Designing a nanobody against an inhibitor I9 domain-containing protein

The target is an inhibitor I9 domain-containing protein from Tremella mesenterica.

Target sequence: MSDQKQVIIRFRKSASEEEKQHVLESLKAKGAKVVNTDNVDSQFFPFVVVTLPENQYGALAQDFSSGDHPVVQHIEEDQKVSIQ

Starting nanobody, numbered sequentially along the chain: QVQLQESGGGSVQAGGSLTLSCAASGYTFSKAEMGWFRQAPGKENEGVAAIDPKGDDITYADSVKGRFTISRDNAKDTVYLRMNSLKPEDTAIYYCASDTIGRSGLDQHIYWGQGTQVTVSS

Backbone model:
Amino acid sequence: MSDQKQVIIRFRKSASEEEKQHVLESLKAKGAKVVNTDNVDSQFFPFVVVTLPENQYGALAQDFSSGDHPVVQHIEEDQKVSIQ
Amino acid sequence: QVQLQESGGGSVQAGGSLTLSCAASGYTFSKAEMGWFRQAPGKENEGVAAIDPKGDDITYADSVKGRFTISRDNAKDTVYLRMNSLKPEDTAIYYCASDTIGRSGLDQHIYWGQGTQVTVSS
């Protein structure tokens, strides 16, 4: 009964294309599916939207929410899009 | 509704300084990415500076590094651009921008102010 959560992943503005791709591949290995990458290459506001199994989200949010991750600035659940 | 209002623009001689302000309302400013963009006549819009919600992740365009400083005051819902050592090439309309994706269920993720003119004479 692993539910999927739609999640916004904001990258640090200094993150390289290669670093962002590495993070995405790591997430896919944990069951993530990419929903939207239109803004991954944004110079000033880079982010992607993925879905994640709910049992993976808590650990990843904990890792990313510490503010110490060198590539990911912020992760949060995209609840408004899910309700839509 | 989201409103962004720039102020502080004007005319200045080369080498001078200006500080732009952008007052925000209608959303949770303290959770939004903020940025400054500019558009010179006949040119495309270009990013100038951006700052994350906490003020810890800041970037600048190469053309303004060392001369411009972005900052924010989340208690006042305001973002600033301090511009020093201004050059004629900095002449443009400066726009405040806010990226609100995932923050409040708004129908678009980037909101723009009306712009403020900065003119630098040589």

All structures here are computed models, and the binding outcomes are predictions drawn from them, not measurements.

The first trial puts methionine in place of Asp52, tyrosine in place of Asp57 and leucine in place of Ile101 in the nanobody. In CDR2, Asp52 grazes target Lys13 and Gln73, while Asp57 lies against Arg12 and Lys13 and hydrogen-bonds to Gln73 and the Lys13 backbone. Ile101, in CDR3, touches target Phe47 and makes a backbone hydrogen bond to Arg10. Set against the starting design, the variant is predicted to bind less well and has no reliable pose. Removing acids beside basic target residues may be costly. The starting design remains the template, the best design so far.

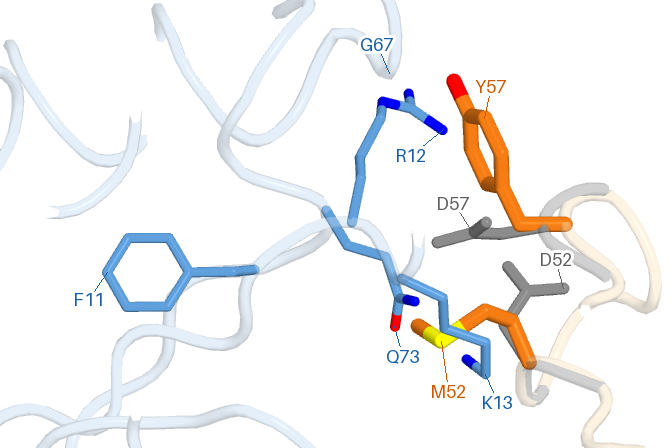
Tyr57 and Met52 laid onto the earlier pose near target Arg12, Lys13 and Gln73, with old side chains gray, new ones orange and target residues blue. The close-ups each come from a single predicted structure, whose polar contacts are dashed; only those that persist from model to model count as bonds in the text.

The second trial puts asparagine in place of Asp57 and arginine in place of Asp99, a CDR3 residue that forms a salt bridge with target Arg10 and rests on Phe45. The effect is to reduce predicted binding, and the template stands. The model finds no dependable placement, perhaps because Arg99 would bring positive charge up to Arg10.

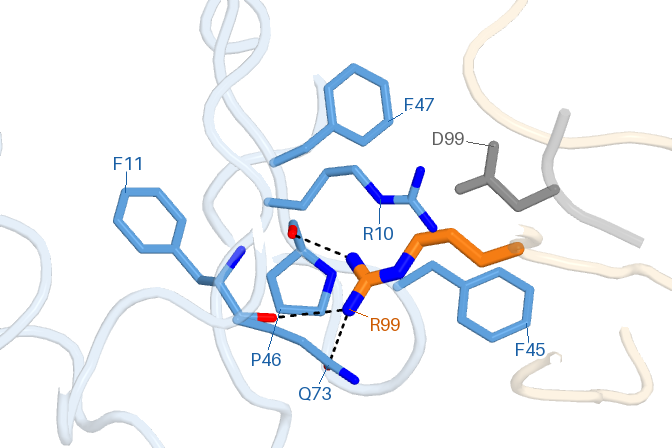
Arginine in place of Asp99, near target Arg10, Phe45 and Phe47.

The third trial puts tyrosine in place of Glu33, leucine in place of Gly35 and proline in place of Ile101. Glu33, in CDR1, pairs with target Lys13, hydrogen-bonds to Gln73 and touches Phe45, which Gly35 only brushes. Predicted affinity is down, the pose is uncertain, and the changes are dropped. Tyrosine cannot keep the salt bridge, leucine may crowd Phe45, and proline constrains a backbone that bonded to Arg10.

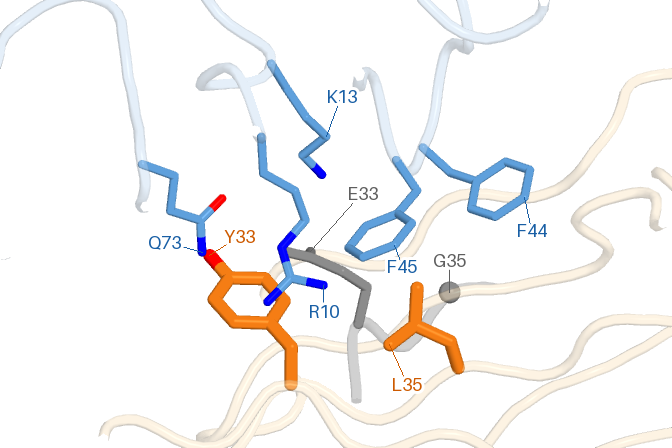
Tyr33 and Leu35 near target Lys13, Phe45 and Gln73.

The fourth trial puts histidine in place of Asp52, lysine in place of Asp57 and proline in place of Thr59, which sits against target Lys13 and Phe44. Modeled affinity decreases, leaving the template unchanged. No convincing complex emerges, and a lysine facing target Arg12 and Lys13 is one plausible cause.

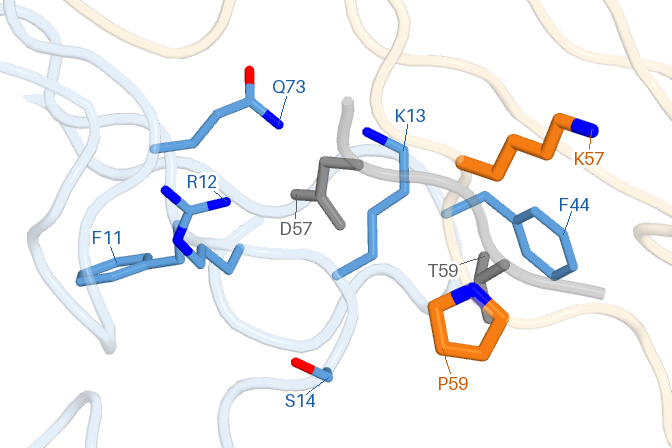
Lys57 and Pro59 laid onto the earlier pose near target Arg12, Lys13 and Phe44.

The fifth trial puts threonine in place of Ala50 and alanine in place of Gly102. Ala50, in CDR2, fits against target Lys13 and Phe44, while Gly102, in CDR3, skims Ile8, Glu76 and Asp78. Compared with the template, the variant's predicted binding is inferior, and it is set aside. Its pose is unresolved, possibly because position 50 has little room for a branched side chain.

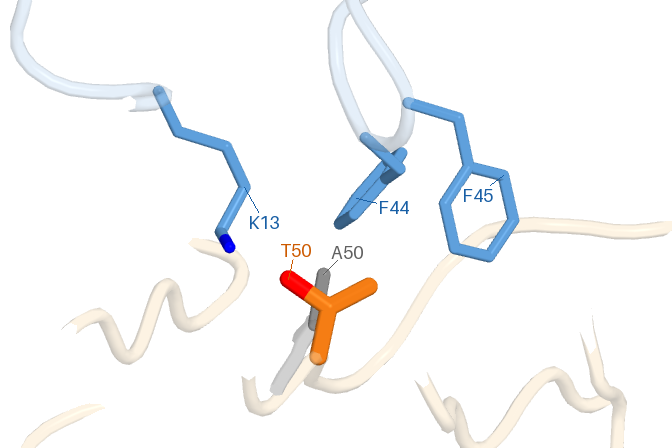
Threonine in place of Ala50, near target Lys13, Phe44 and Phe45.

The sixth trial puts aspartate in place of Glu33 and leucine in place of Asp99, the salt-bridge partners of target Lys13 and Arg10 respectively. Together they greatly boost predicted binding, and the variant becomes the template. Asp33 keeps the Lys13 bridge and the Phe45 contact, though not the bond to Gln73. Leu99 nestles against target Arg10, Phe45 and Phe47. Elsewhere, the nanobody's Lys31 backbone bonds to target Arg10, and its Thr59 to Gln43. The aromatic patch probably suits a nonpolar neighbor better than an acid, although neither change is tested alone.

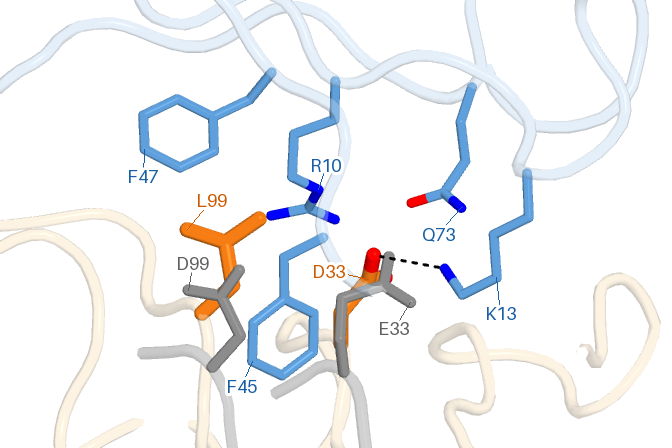
Asp33 and Leu99 with target Arg10, Lys13, Phe45 and Phe47.

The seventh trial puts serine in place of Met34, aspartate in place of Gly35 and serine in place of Gly102. The first two lightly touch target Phe45, and Gly102 now grazes Gln79 and Val81. Predicted affinity is sharply down, with no trustworthy pose, so the template is kept. Position 34 normally points into the nanobody core, which serine may fill poorly, and Asp35 would put a charge beside Phe45.

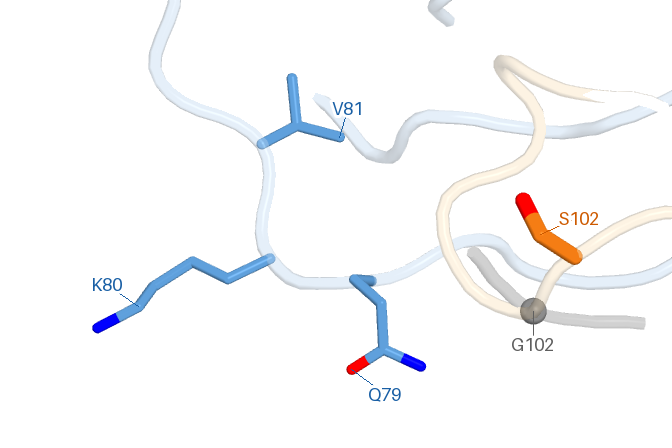
Serine in place of Gly102, near target Gln79 and Val81.

The eighth trial puts glutamate in place of Gly35, asparagine in place of Asp57 and glutamate in place of Leu99. This alters the nanobody's contacts with target Arg12 and Lys13 and with the Phe45 and Phe47 patch. Computed affinity decreases greatly, and the variant is discarded. It settles into no clear pose, as might be expected if charges are being buried against aromatic rings.

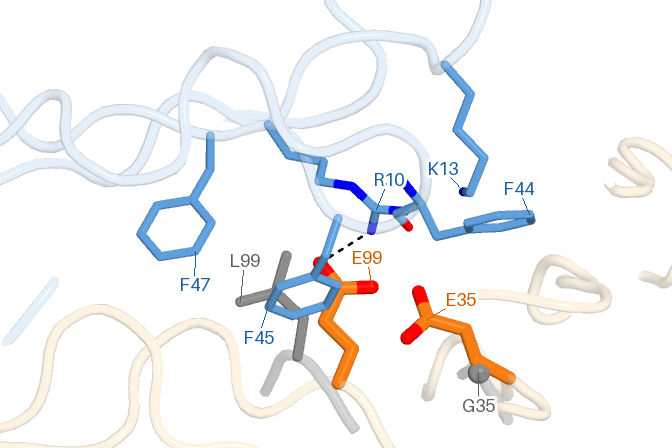
Glu99 and Glu35 near target Arg10, Phe45 and Phe47.

The ninth trial puts tyrosine in place of Ser98 and glutamate in place of Tyr111, CDR3 residues at the fringes of target Phe45 and Val81 respectively. Against the template, predicted binding proves weaker, and neither change is kept. Neither new residue holds a lasting contact, and the nanobody shifts. Its Ile101 gains contact with target Ile8, Phe45 and Phe47, but its Phe37 leaves Phe45, and the hydrogen bonds from Lys31 and Thr59 disappear. The harm appears to be indirect.

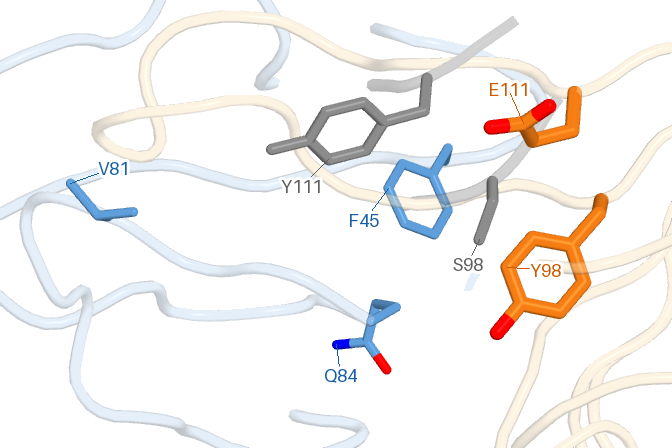
Tyr98 and Glu111, shown with target Phe45 and Val81.

The tenth trial puts lysine in place of Gly102, arginine in place of Ser104 and leucine in place of Asp107, all in CDR3. Gly102 skirts target Gln79 and Val81, and the others make no persistent contact. These changes raise predicted binding and enter the template. Lys102 lies along target Asp78, Gln79 and Val81, making backbone hydrogen bonds to the first two, while Arg104 brushes Gln79 and Leu107 brushes Val81. The added grip on this target loop is the likely reason, though credit cannot be divided.

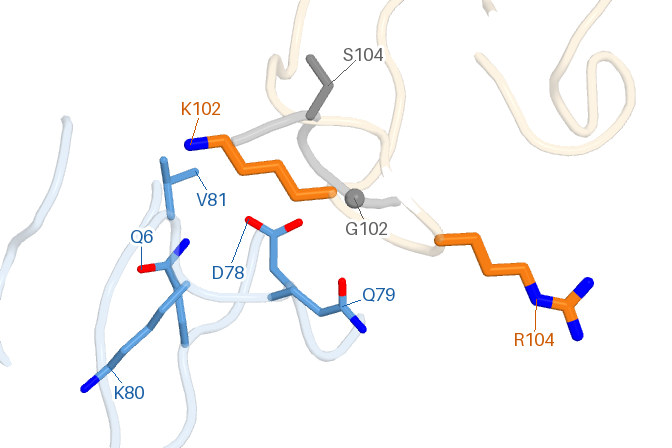
Lys102 and Arg104 with target Asp78, Gln79 and Val81.

The eleventh trial puts glutamine in place of Gly35, beside target Phe45, and valine in place of Leu99, which covers Arg10, Phe45 and Phe47. Predicted affinity is far lower, no firm pose is found, and the template holds. Valine may lack leucine's reach. Alternatively, position 35 may have no space for a side chain, since every variant replacing its glycine has lost the pose.

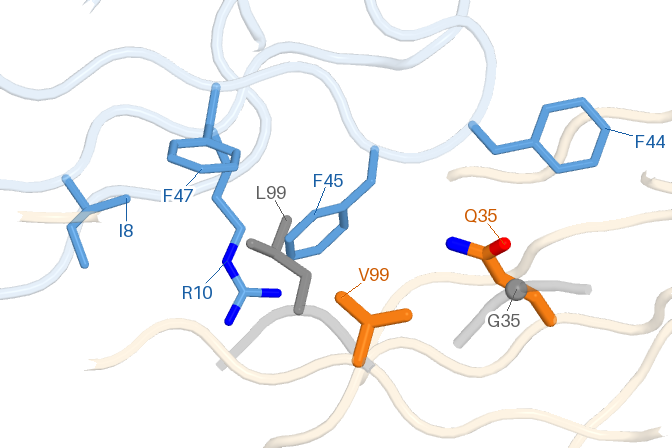
Val99 and Gln35 near target Arg10, Phe45 and Phe47.

The twelfth trial puts threonine in place of Lys102 and glycine in place of Arg103, removing the lysine from the target's Asp78 loop and the arginine from a salt bridge with Glu76. Modeled affinity decreases, so both changes are dropped. Thr102 bonds to target Asp78 but no longer reaches Gln79 or Val81, and Gly103 makes no stable contact. The nanobody's Leu99 gains a backbone bond to target Arg10, while its Asp57 loses Arg12 and Gln73. The losses presumably outweigh the gain.

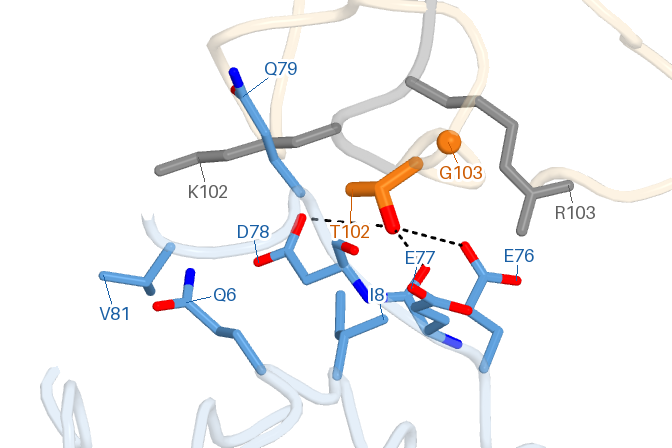
Thr102 and Gly103 near target Glu76, Asp78, Gln79 and Val81.

The thirteenth trial puts asparagine in place of Pro53, leucine in place of Ala97 and asparagine in place of Arg104. Pro53 grazes target Arg10 and Gln73, Ala97 sits against Phe45, and Arg104 just reaches Gln79. Set beside the template, the variant is far inferior in predicted binding and is not kept. It cannot be placed with confidence, perhaps because leucine overfills the space around Phe45.

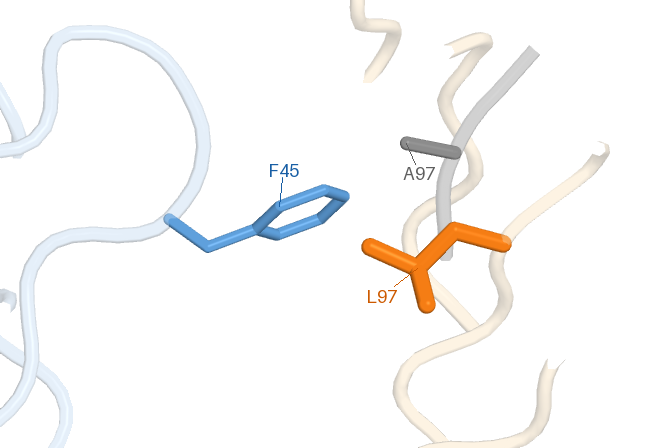
Leucine in place of Ala97, near target Phe45.

The fourteenth trial puts leucine in place of Thr59 and lysine in place of Arg103. Thr59 touches target Lys13, Gln43 and Phe44 and hydrogen-bonds to Gln43, while Arg103 pairs with Glu76. The result is a large reduction in predicted binding, and the template stays. Leu59 keeps the packing, but both its bond to Gln43 and that of the neighboring Tyr60 backbone are gone. Lys103 merely brushes target Asp78. Either the lost bonds or an unpartnered Glu76 could be responsible.

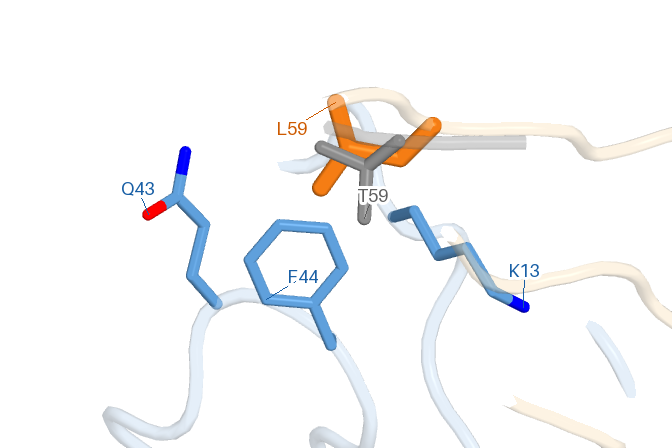
Leucine in place of Thr59, with target Lys13, Gln43 and Phe44.

The fifteenth trial puts arginine in place of Lys31, tyrosine in place of Arg103 and glutamate in place of Leu106. Lys31, in CDR1, now only grazes target Arg10, Arg103 bridges to Glu76, and Leu106 has no regular partner. Predicted affinity is up, and this variant becomes the template. Arg31 takes over the Glu76 salt bridge and bonds to Arg10 through its backbone. Tyr103 skims target Gln79, and Glu106 makes no lasting contact. The nanobody's Ala50, Leu99 and His109 gain contact with target Phe45, Ile8 and Val49 respectively, although its Asp57 loses the bond to Gln73. Arg103 thus seems dispensable when another residue pairs with Glu76.

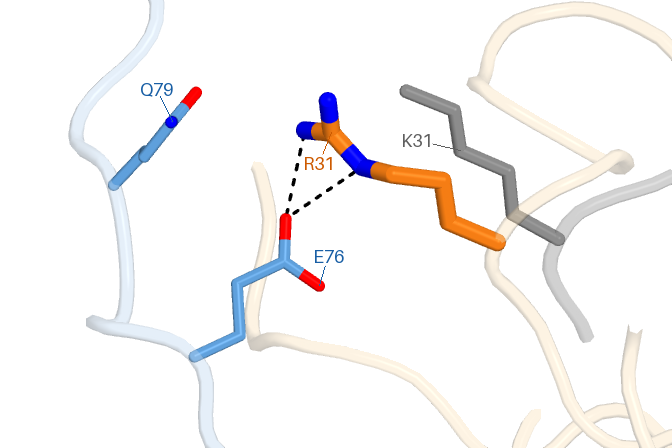
Arginine in place of Lys31, with target Glu76 and Gln79.

The sixteenth trial puts methionine in place of Asp33 and tyrosine in place of Lys102. Asp33 now bridges target Arg10 and Lys13, bonds to Gln73 and touches Phe45, while Lys102 holds Asp78. Computed affinity decreases steeply, and the template is retained. The variant has no credible pose, plausibly because methionine, like tyrosine earlier, cannot supply the negative charge at position 33.

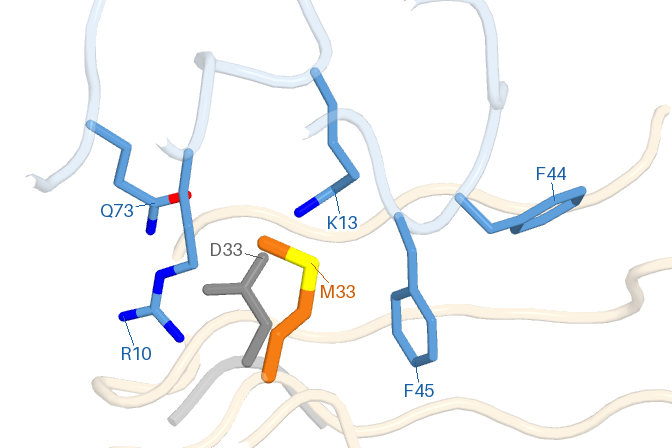
Methionine in place of Asp33, near target Arg10, Lys13, Phe45 and Gln73.

The seventeenth trial puts asparagine in place of both Arg31, the partner of target Glu76 and Arg10, and Ala32, which just touches Arg10. Compared with the template, predicted binding is much poorer, and the changes are dropped. Asn31 keeps the backbone bond to Arg10 but forms no salt bridge, and Asn32 adds nothing new. The nanobody also loses the contacts of Ala50 with target Phe45 and Leu99 with Ile8, and the backbone bond from Lys102 to Asp78. Leaving Glu76 unpaired again probably contributes.

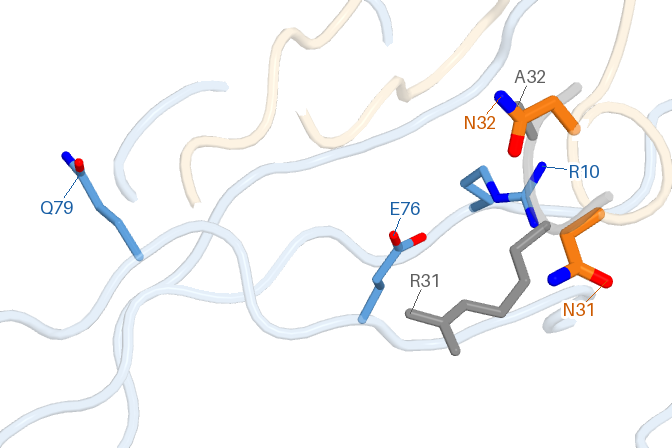
Asn31 and Asn32 near target Arg10, Glu76 and Gln79.

The best design overall comes from the fifteenth trial and carries Arg31, Asp33, Leu99, Lys102, Tyr103, Arg104, Glu106 and Leu107. It has a confidently modeled interface and is predicted to bind far better than the starting nanobody.

Final sequence: QVQLQESGGGSVQAGGSLTLSCAASGYTFSRADMGWFRQAPGKENEGVAAIDPKGDDITYADSVKGRFTISRDNAKDTVYLRMNSLKPEDTAIYYCASLTIKYRGELQHIYWGQGTQVTVSS

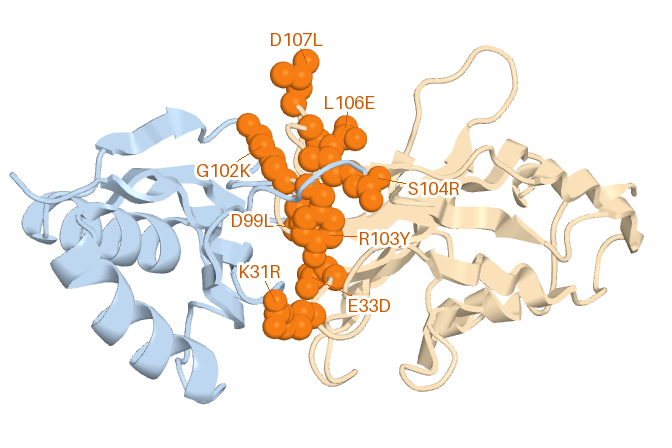
The whole final complex, with the target pale blue, the nanobody pale orange and side chains that differ from the start as orange spheres.

The predictions favor a binder that covers the target's Phe44, Phe45 and Phe47 with closely fitted nonpolar residues: leucine at 99, supported by Phe37 and Ile110, with small residues at 35, 50 and 97. Around this patch they favor complementary charges, with aspartates at 33 and 57 facing target Arg10, Arg12 and Lys13, and arginine at 31 pairing with Glu76. At the edges, they favor threonine at 59 to hydrogen-bond with target Gln43, and Lys102 and His109 to hold Asp78. They disfavor bulk or charge beside Phe45, loss of the acids at 33 and 57, and leaving target Glu76 without a partner. Since every trial combines changes, these preferences are inferences from the overall pattern.